The target was a nitroreductase/quinone reductase family protein from an unclassified Streptomyces, possibly a single domain of it. The site was a surface where a charged turn ran into a strand, with a helix and loops nearby. The binder was an antibody Fv. All structures and binding outcomes described here are computational predictions, and none was measured.

Target sequence: MTSSIEEIITRFRANGGEVGGPFAGKHILLLHTVGRRSGQPLVNPLLYLTEGEALVVAGVNGGAEHDPQWVADLVAAGRATVELPDRQVVVRPYVLRGGDEYDRLYVRLLEYWSDLRAYSARAPRTIPIIKLERLAPAGCRVA

Starting design: VH: QVQLTESGPGLVAPSQSLSITCTVSGFSLKKRAIHWVRQPPGKGLEWLVVIYAGGDTSYNSALKSRLSISKDNSKSQVFLKMNSLQTDDTAMYYCARGSTFDYWGQGTTLTVSS VL: DIELTQSPATLSVTPGDSVSLSCRASQSVGKVLHWYQQKSHESPRLLIKYVSTLESGIPSRFSGSGSGTDFTLSINSVETEDFGMYFCQQNIQEFATFGGGTKLEIK

Here is the predicted structure of the unmutated complex.
């Protein structure tokens, strides 16, 4: 039986971010987005890695022809809440579709999650990499 | 079987320091954040501080100069210290788990009185 | 600094009434808002997380709604065990704040 998104979210919240199955031992975040046309709130479980203060995710969509909807929704909103195992943070997205930074982060993601190679080969597009840069906490102003 | 238990001195004189401990069981401090929250008698809840799974912290800005938090993952203990106590620090002190505060301790009363 | 304003401060009702409690944030907290019940001489108890998700073991007569800055806790057909204090809480951006609370009491 394939786990539903609701089941993944429930496991994440119950088990300190552990969701099991193909993601056992991987870092998962929950990206909270709002559908840009529907206005519906959505929660998107994603693999991520950390680079400095940024969280790095990819719009894999199983190697499908189009990016997952959350990429466009996130860009349209310009910010989002990310649920981590022990906290929530507000982030700003920066989408990468090529270039030196893209290539470097792709290699890091591939070393972390080797299945990305197969999905990239299947996709008739460049899988976007999104840097999620944390905004400063409300009570702290950083120069 | 998740449990949090606070322990502290009960009664402290003004200008002294508070040292209280939250002992946890049924989960790992390496995976969950612990927050401290206080409640003065007959009043609402005031968030004080958090220590996250990785050891980083965030403090209530009004109290930051007087608070420190630390933990010992192997002993399943979180330690709160507050300096320069005054009578208005009299409250019930709770520890609570995670970003949703899904489990709370029973609390420990601190009375600051001369 | 994100302030949460709860209203009313006190709500007097008869068992069987249906009620709504308000929590208003000074700035958007998205869906990161939680509700707690505190009975006399007890620790707070999580009722609802992320606006509308009931915590395990909480009766279905409790529900939550809202987003952004305006949030509501609803209790359909209040029971005698429901009397006590209710608090909302947010903790986006790693700082938590609580609302001032609503006391639900018997009329």
């Amino acid at each position: 039986m394939t786990s539903s998104i609701e089941e993944i979210i429930t496991r994440f919240r119950a088990n300190g971010g552990e969701v099991g199955g193909p993601f056992a031992g991987k870092h998962i975040l929950l990206l909270h987005t709002v559908g840009r046309r529907s206005g519906q709130p959505l929660v998107n479980p994603l693999l991520y890695l950390t680079e400095g203060e940024a969280l790095v995710v990819a719009g894999v969509n199983g190697g499908a022809e189009h990016d997952p909807q959350w990429v466009a929704d996130l860009v349209a909103a310009g910010r989002a809440t990310v649920e981590l195992p022990d906290r929530q943070v507000v982030v700003r997205p920066y989408v990468l579709r090529g270039g030196d930074e893209y290539d470097r982060l792709y290699v890091r993601l591939l070393e972390y999650w080797s299945d990305l190679r197969a999905y990239s080969a299947r996709a008739p597009r460049t899988i976007p990499i999104i840097k999620l840069e944390r905004l400063a906490p409300a009570g702290c102003r950083v120069a | 079987q998740v449990q949090l238990t606070e322990s502290g001195p009960g009664l402290v004189a003004p200008s002294q320091s508070l040292s209280i401990t939250c002992t946890v069981s049924g989960f790992s401090l390496k995976k969950r954040a612990i927050h401290w929250v206080r409640q003065p008698p007959g009043k609402g809840l005031e968030w004080l501080v958090v220590i996250y799974a990785g050891g980083d912290t965030s403090y209530n800005s009004a109290l930051k100069s007087r608070l420190s938090i630390s933990k010992d993952n192997s002993k399943s203990q979180v330690f709160l210290k507050m300096n320069s106590l005054q009578t208005d620090d009299t409250a019930m002190y709770y520890c609570a788990r995670g970003s949703t505060f899904d489990y709370w301790g029973q609390g420990t009363t601190l009375t600051v009185s001369s | 600094d994100i302030e949460l304003t709860q209203s009313p401060a006190t709500l007097s009702v008869t068992p069987g009434d249906s009620v709504s409690l308000s929590c208003r944030a000074s700035q958007s907290v998205g869906k990161v808002l939680h509700w707690y019940q505190q009975k006399s001489h007890e620790s707070p108890r999580l009722l609802i997380k992320y606006v509308s998700t009931l915590e395990s073991g909480i009766p279905s007569r409790f529900s939550g709604s809202g987003s952004g800055t305006d949030f509501t806790l609803s209790i359909n057909s209040v029971e005698t065990e429901d009397f006590g204090m209710y608090f909302c809480q947010q903790n986006i951006q790693e700082f938590a704040t609580f609302g001032g609370g609503t006391k639900l009491e018997i009329k």

Binder residues carry HC or LC for the heavy or light chain, and residues without a prefix belong to the target. Numbering runs sequentially along each chain and follows no antibody scheme.

In the starting model, HC Y52 lay against D86 and R87, and the backbone of HC A53 hydrogen-bonded to D86. HC D56 and LC E94 formed salt bridges with R87. HC S99 and LC Y50 hydrogen-bonded to Q88, while LC I92 and LC Q93 rested on V90. At the helix, HC R32 bonded to the backbone of A14.

The first design carried HC S99R, in CDR-H3, and its affinity probably rose above that of the starting design. Serine had offered a hydrogen bond to Q88. The much longer arginine lay along P85 through Q88, formed a salt bridge with E83 and bonded to the backbone of L84 and P85, while LC N91 picked up a bond to Q88. These gains apparently outweighed having the like charge of R13 close by. This became the working design.

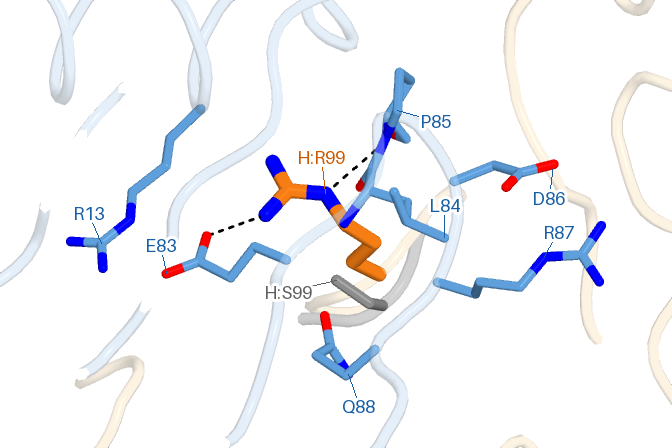
HC S99R with target R13 and E83 through Q88; in the close-ups, the old side chain is gray, the new one orange and the target's residues blue. These views use one predicted model apiece and draw its polar contacts as dashes; a bond that most other predictions lack is treated as absent in the text.

Together, HC R32K, HC Y52H and LC I92L likely made the binder far looser than the working design. The original residues had touched A14 through G16, D86 and R87, and V90, respectively. Each replacement looked conservative, but lysine has fewer hydrogen-bond donors than arginine, histidine has a smaller ring than tyrosine, and leucine branches differently from isoleucine. No reliable binding pose emerged, so the loss could not be traced to any one mutation, and all were dropped.

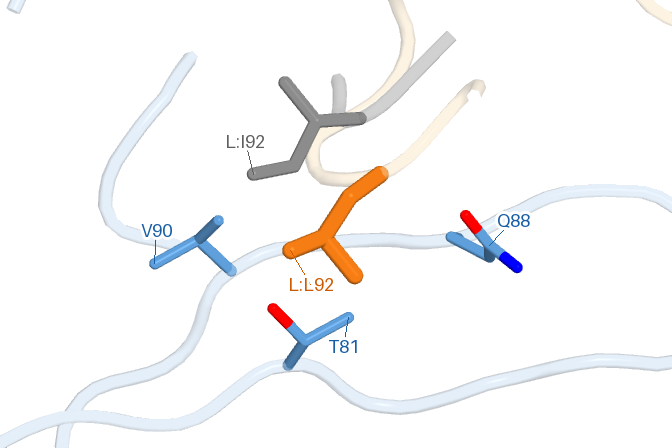
LC I92L with target T81, Q88 and V90.

With LC F95Y, in CDR-L3, the predicted strength of binding stayed about the same. Phenylalanine had only grazed P137, and tyrosine settled against C140. This loop seemed to accommodate the extra hydroxyl without rewarding it, and the working design kept phenylalanine.

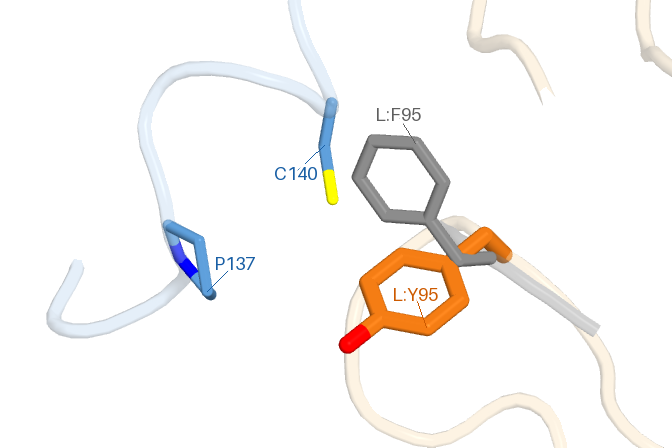
LC F95Y with target P137 and C140.

The design with HC Y52R and LC I92A had an affinity that probably sank far below the working design's. Again the model could not place the binder with confidence. In principle, arginine would trade a flat ring for a positive charge beside R87, and alanine would remove most of the nonpolar surface that had met V90. Either could have mattered, and neither was kept.

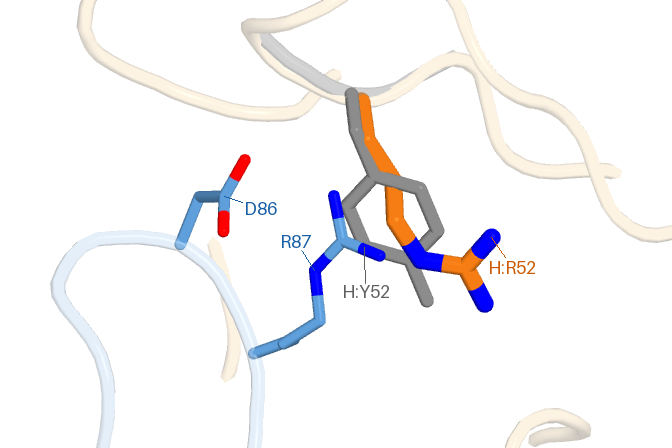
HC Y52R laid onto the earlier design's pose, with target D86 and R87.

Combining HC A53R in CDR-H2 with LC V32F in CDR-L1 likely made the binder tighter. HC R53 preserved the backbone bond to D86, added contact with P85 and reached the backbone of G16. LC F32 spread across H32, T81, E83 and Q88, where valine had met only Q88. HC R99 also adjusted, bonding to Q88 and the R87 backbone while losing some packing. Both larger side chains covered more of the target, so their shares could not be separated here. Both entered the working design.

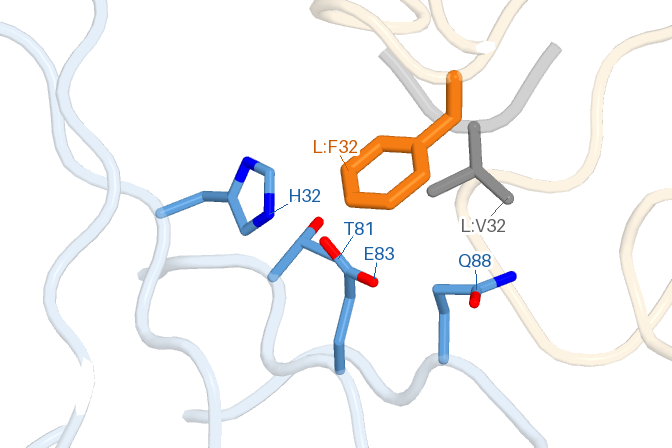
LC V32F with target H32, T81, E83 and Q88.

For the design with HC Y52H, HC D56G and LC I92R, the computed strength of binding shrank sharply. Glycine removed the carboxylate that had paired with R87, histidine shortened the ring beside it, and arginine put a long, charged side chain where isoleucine had brushed T81, Q88 and V90. Without a trustworthy pose, these remained only candidate explanations. The working design was unchanged.

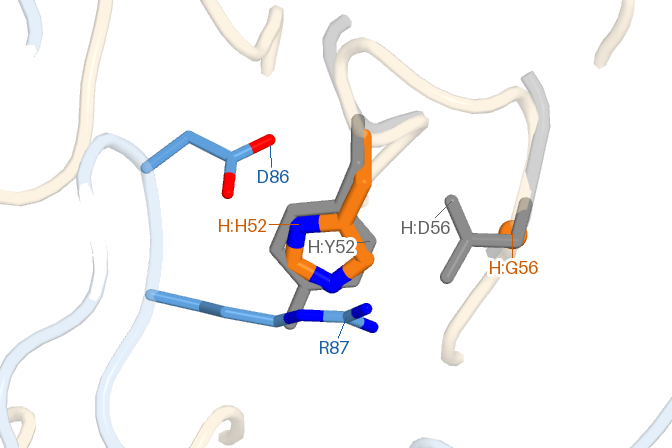
HC Y52H and HC D56G with target D86 and R87.

The next design paired the reversion LC F32V with LC Q93W, and its affinity probably climbed above the working design's. Valine gave up the broad contact of phenylalanine, but tryptophan extended over Q88, V89 and V90, where glutamine had been resting on V90 alone. Its large ring plausibly suited this partly nonpolar strand. The binder shifted, and the backbone bond to D86 passed from HC R53 to HC A33. Both mutations were carried forward.

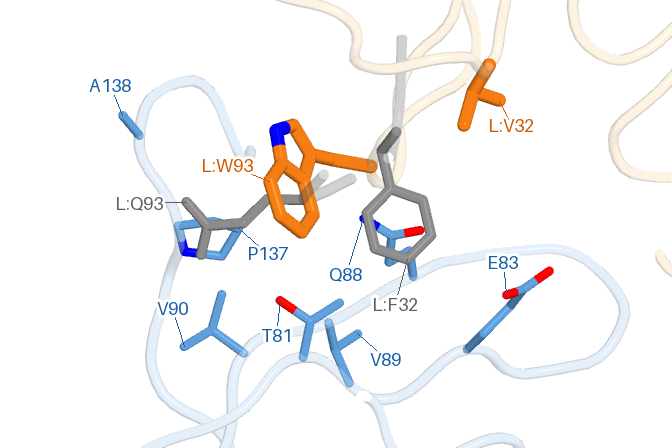
LC Q93W and LC F32V with target T81, E83, Q88 through V90 and P137.

LC I92Y, on its own, likely made the binder much looser. Isoleucine had been only skimming Q88, and tyrosine packed against V90, which might have looked like a gain. However, the pose moved, LC W93 came off Q88, and the bonds from HC R99 to Q88 and HC A33 to D86 disappeared, although others formed. The bulky ring probably could not fit without displacing its neighbors. Isoleucine stayed.

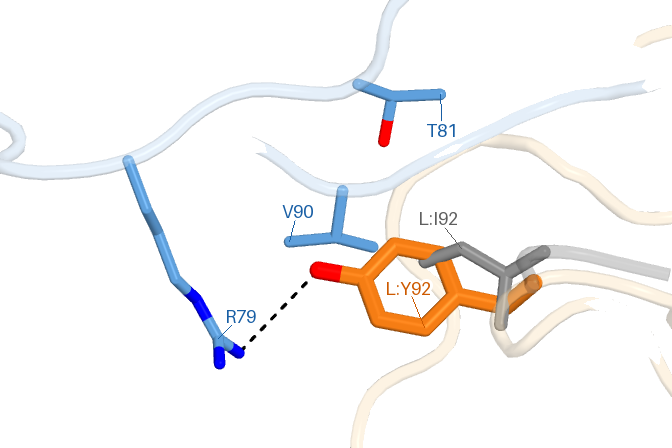
LC I92Y with target R79, T81 and V90, the old binder laid onto the new pose.

When LC V32F was tried again, the modelled strength of binding held roughly steady. The ring gained contact with E83 and Q88, while elsewhere HC R99 exchanged its bond to Q88 for one to the L84 backbone and HC A33 lost its bond to D86. Since either residue served at LC 32, the earlier gain from LC F32V with LC Q93W probably came from the tryptophan. The working design retained valine.

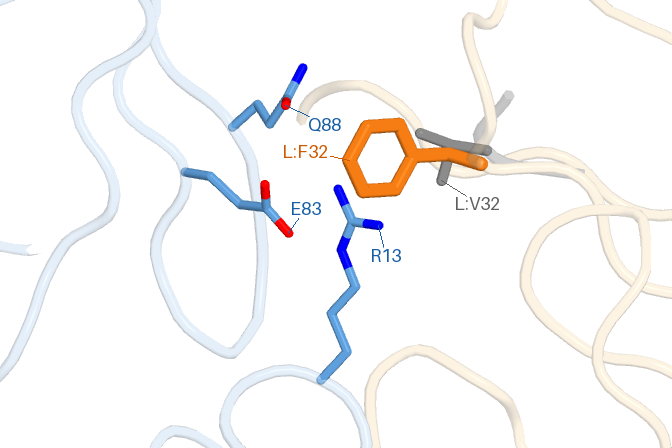
LC V32F with target R13, E83 and Q88.

With LC N91Y, affinity probably fell far below that of the working design. Asparagine had no persistent target contact at this stage, and tyrosine made only a glancing one with Q88. Yet the binder moved, taking HC A33 off D86 and LC W93 off Q88, and a new salt bridge between HC K31 and E18 did not compensate. A residue with little contact may still help seat its loop, which would explain why extra bulk was costly. The mutation was discarded.

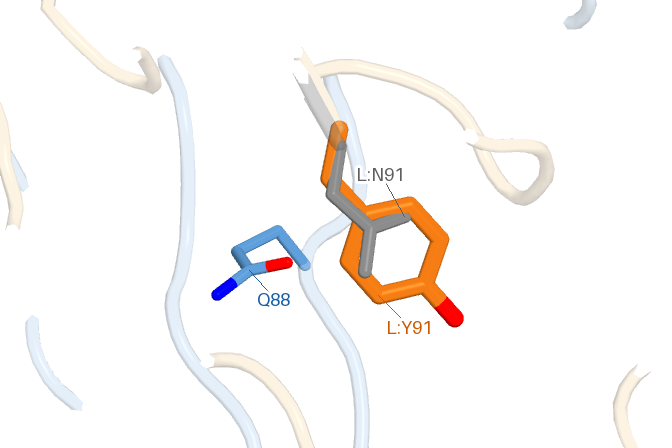
LC N91Y with target Q88, the old binder laid onto the new pose.

HC R32T, HC S58E and LC W93F together likely made the binder looser. HC E58 turned a hydrogen bond with R141 into a salt bridge. However, the short HC T32 lost arginine's contact with G16 and its salt bridge with D86. In the shifted pose, LC F93 left Q88 and V89 for A136 and P137, still touching V90. The losses apparently exceeded the gains, though no single mutation could be blamed, and none was kept.

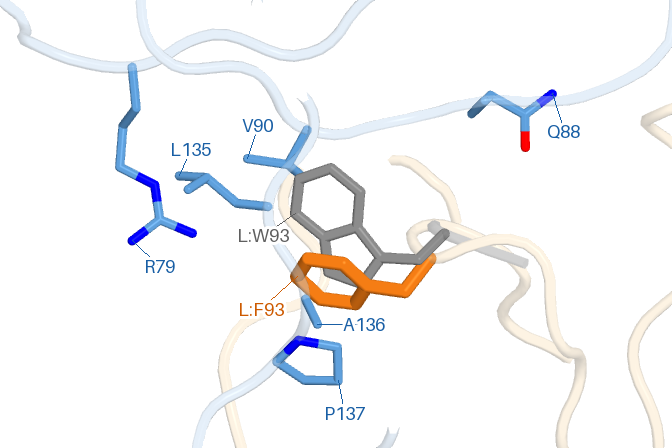
LC W93F with target Q88, V90 and L135 through P137, the old binder laid onto the new pose.

For the design with HC Y52F, HC T57A and LC K31D, the predicted strength of binding grew. HC F52 packed on D86 and R87 as tyrosine had, suggesting that the hydroxyl was dispensable. HC 57 had no lasting contact before or after. At LC 31, reversing the charge gave a previously unengaged position a salt bridge with R13. That was the most visible explanation, though it was not tested alone. HC R53 also regained its backbone bond to D86, and all three mutations joined the working design.

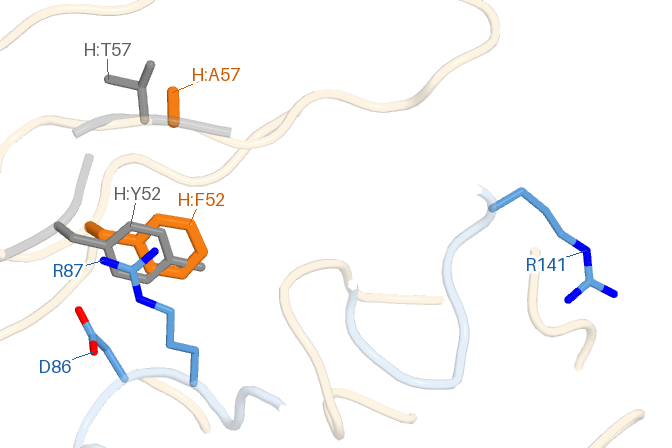
HC Y52F and HC T57A with target D86, R87 and R141.

The affinity of the design with HC K31R, HC R99P and LC W93N probably exceeded the working design's. HC R31 packed against E18, where lysine had scarcely reached G16. LC N93 covered less surface than tryptophan but hydrogen-bonded to the backbone of V90 and L135. HC P99 gave up the salt bridge with E83 and the bond to Q88, keeping contact with D86. Proline may have stiffened CDR-H3, something contacts cannot reveal. As the pose shifted, LC D31 moved from R13 to H32, and HC R32 bonded to the R13 backbone. The mutations were adopted as a group.

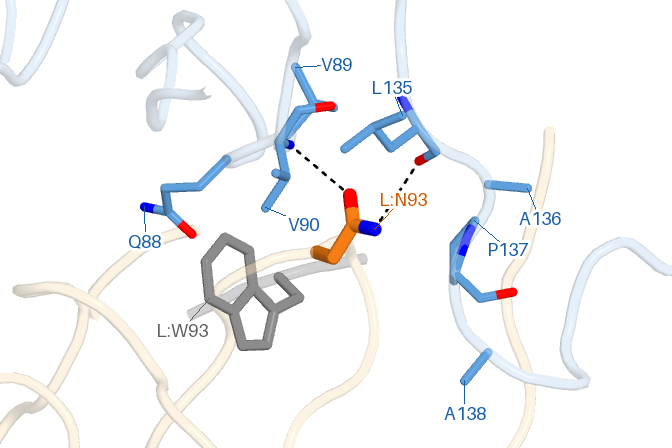
LC W93N with target Q88 through V90 and L135 through A138.

Introducing HC R31N, HC P99A and LC N93D likely loosened the binder. HC N31 no longer reached E18, and HC A99 only brushed P85 through Q88. LC D93 gained a salt bridge with R134 and a backbone bond to Q88, but lost the bond to L135, as might be expected when a carboxylate replaces an amide donor. LC E94 lost its own backbone bond to Q88. Despite new polar contacts, the combination was set aside.

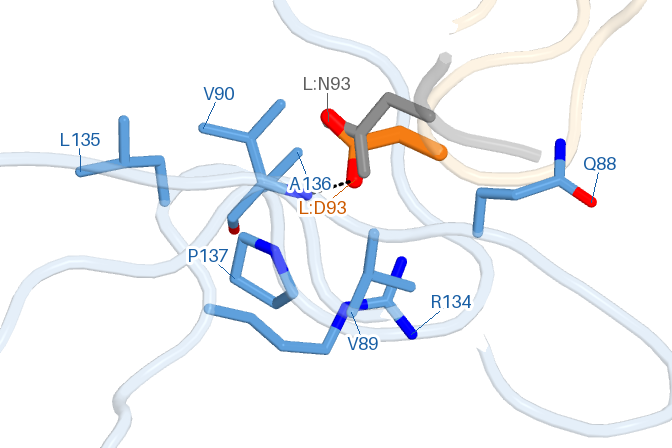
LC N93D with target Q88 through V90 and R134 through P137.

With HC P99I, LC V32A and LC F95Y, the expected strength of binding declined. HC I99 touched more of the target than proline had, spanning E83 and D86 through Q88. Meanwhile LC A32 lost valine's packing on T81 and most of that on Q88, and LC Y95 kept P137 but left C140. Because LC F95Y had been neutral earlier, losing proline or valine seemed the likelier cause. The working design stood.

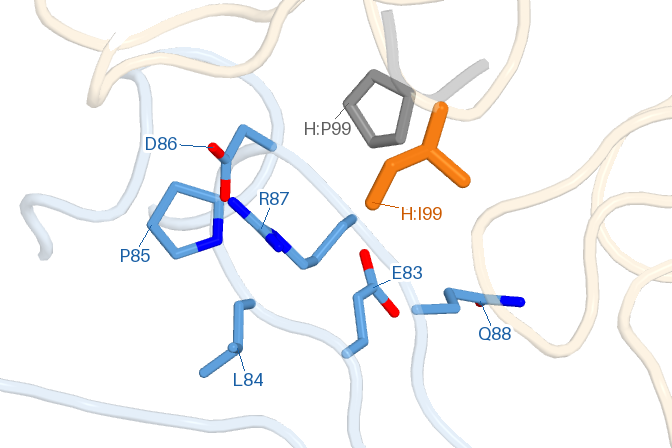
HC P99I with target E83 through Q88.

The best design overall was the one that introduced HC K31R, HC R99P and LC W93N. It differed from the start by HC K31R, HC Y52F, HC A53R, HC T57A, HC S99P, LC K31D and LC Q93N. It was predicted to bind far more strongly than the starting design, with a confidently modelled interface.

Final design: VH: QVQLTESGPGLVAPSQSLSITCTVSGFSLKRRAIHWVRQPPGKGLEWLVVIFRGGDASYNSALKSRLSISKDNSKSQVFLKMNSLQTDDTAMYYCARGPTFDYWGQGTTLTVSS VL: DIELTQSPATLSVTPGDSVSLSCRASQSVGDVLHWYQQKSHESPRLLIKYVSTLESGIPSRFSGSGSGTDFTLSINSVETEDFGMYFCQQNINEFATFGGGTKLEIK

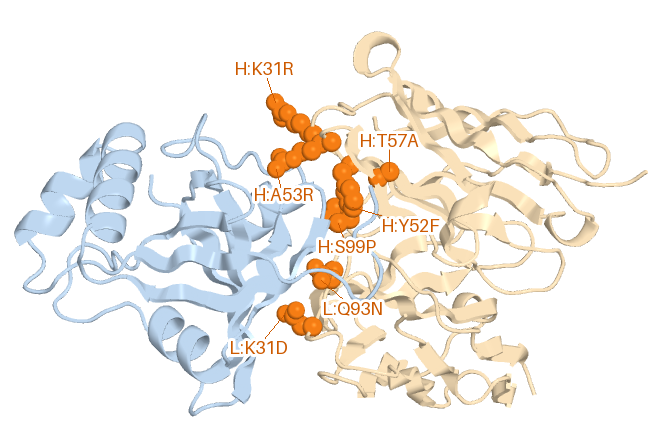
The whole final complex, with the target in pale blue, the binder in pale orange and the side chains that differ from the start as orange spheres.

Overall, the predictions favored a binder centered on the target's D86 through V90. Around D86 and R87, they favored a phenylalanine or tyrosine ring at HC 52, arginine at HC 53, and acids at HC 56 and LC 94 to pair with R87. Along the strand, LC Y50 and LC N91 supplied hydrogen bonds to Q88, LC I92 covered V90, and LC 32 accepted valine or phenylalanine. At LC 93, the best design used a neutral amide to reach the V90 and L135 backbone. At HC 99, arginine beat serine, and proline belonged to the best combination. At the edges, that design placed arginines at HC 31 and HC 32, toward E18 and the helix, and aspartate at LC 31, toward H32.

The clearest thing to avoid was a bulky ring at LC 91 or LC 92. Every design that replaced LC I92 was predicted to bind far more weakly, and those that replaced HC R32 or put histidine or arginine at HC 52 also fell back, though always alongside other mutations. The predictions favored keeping the central contacts seated over adding a contact or salt bridge at their expense.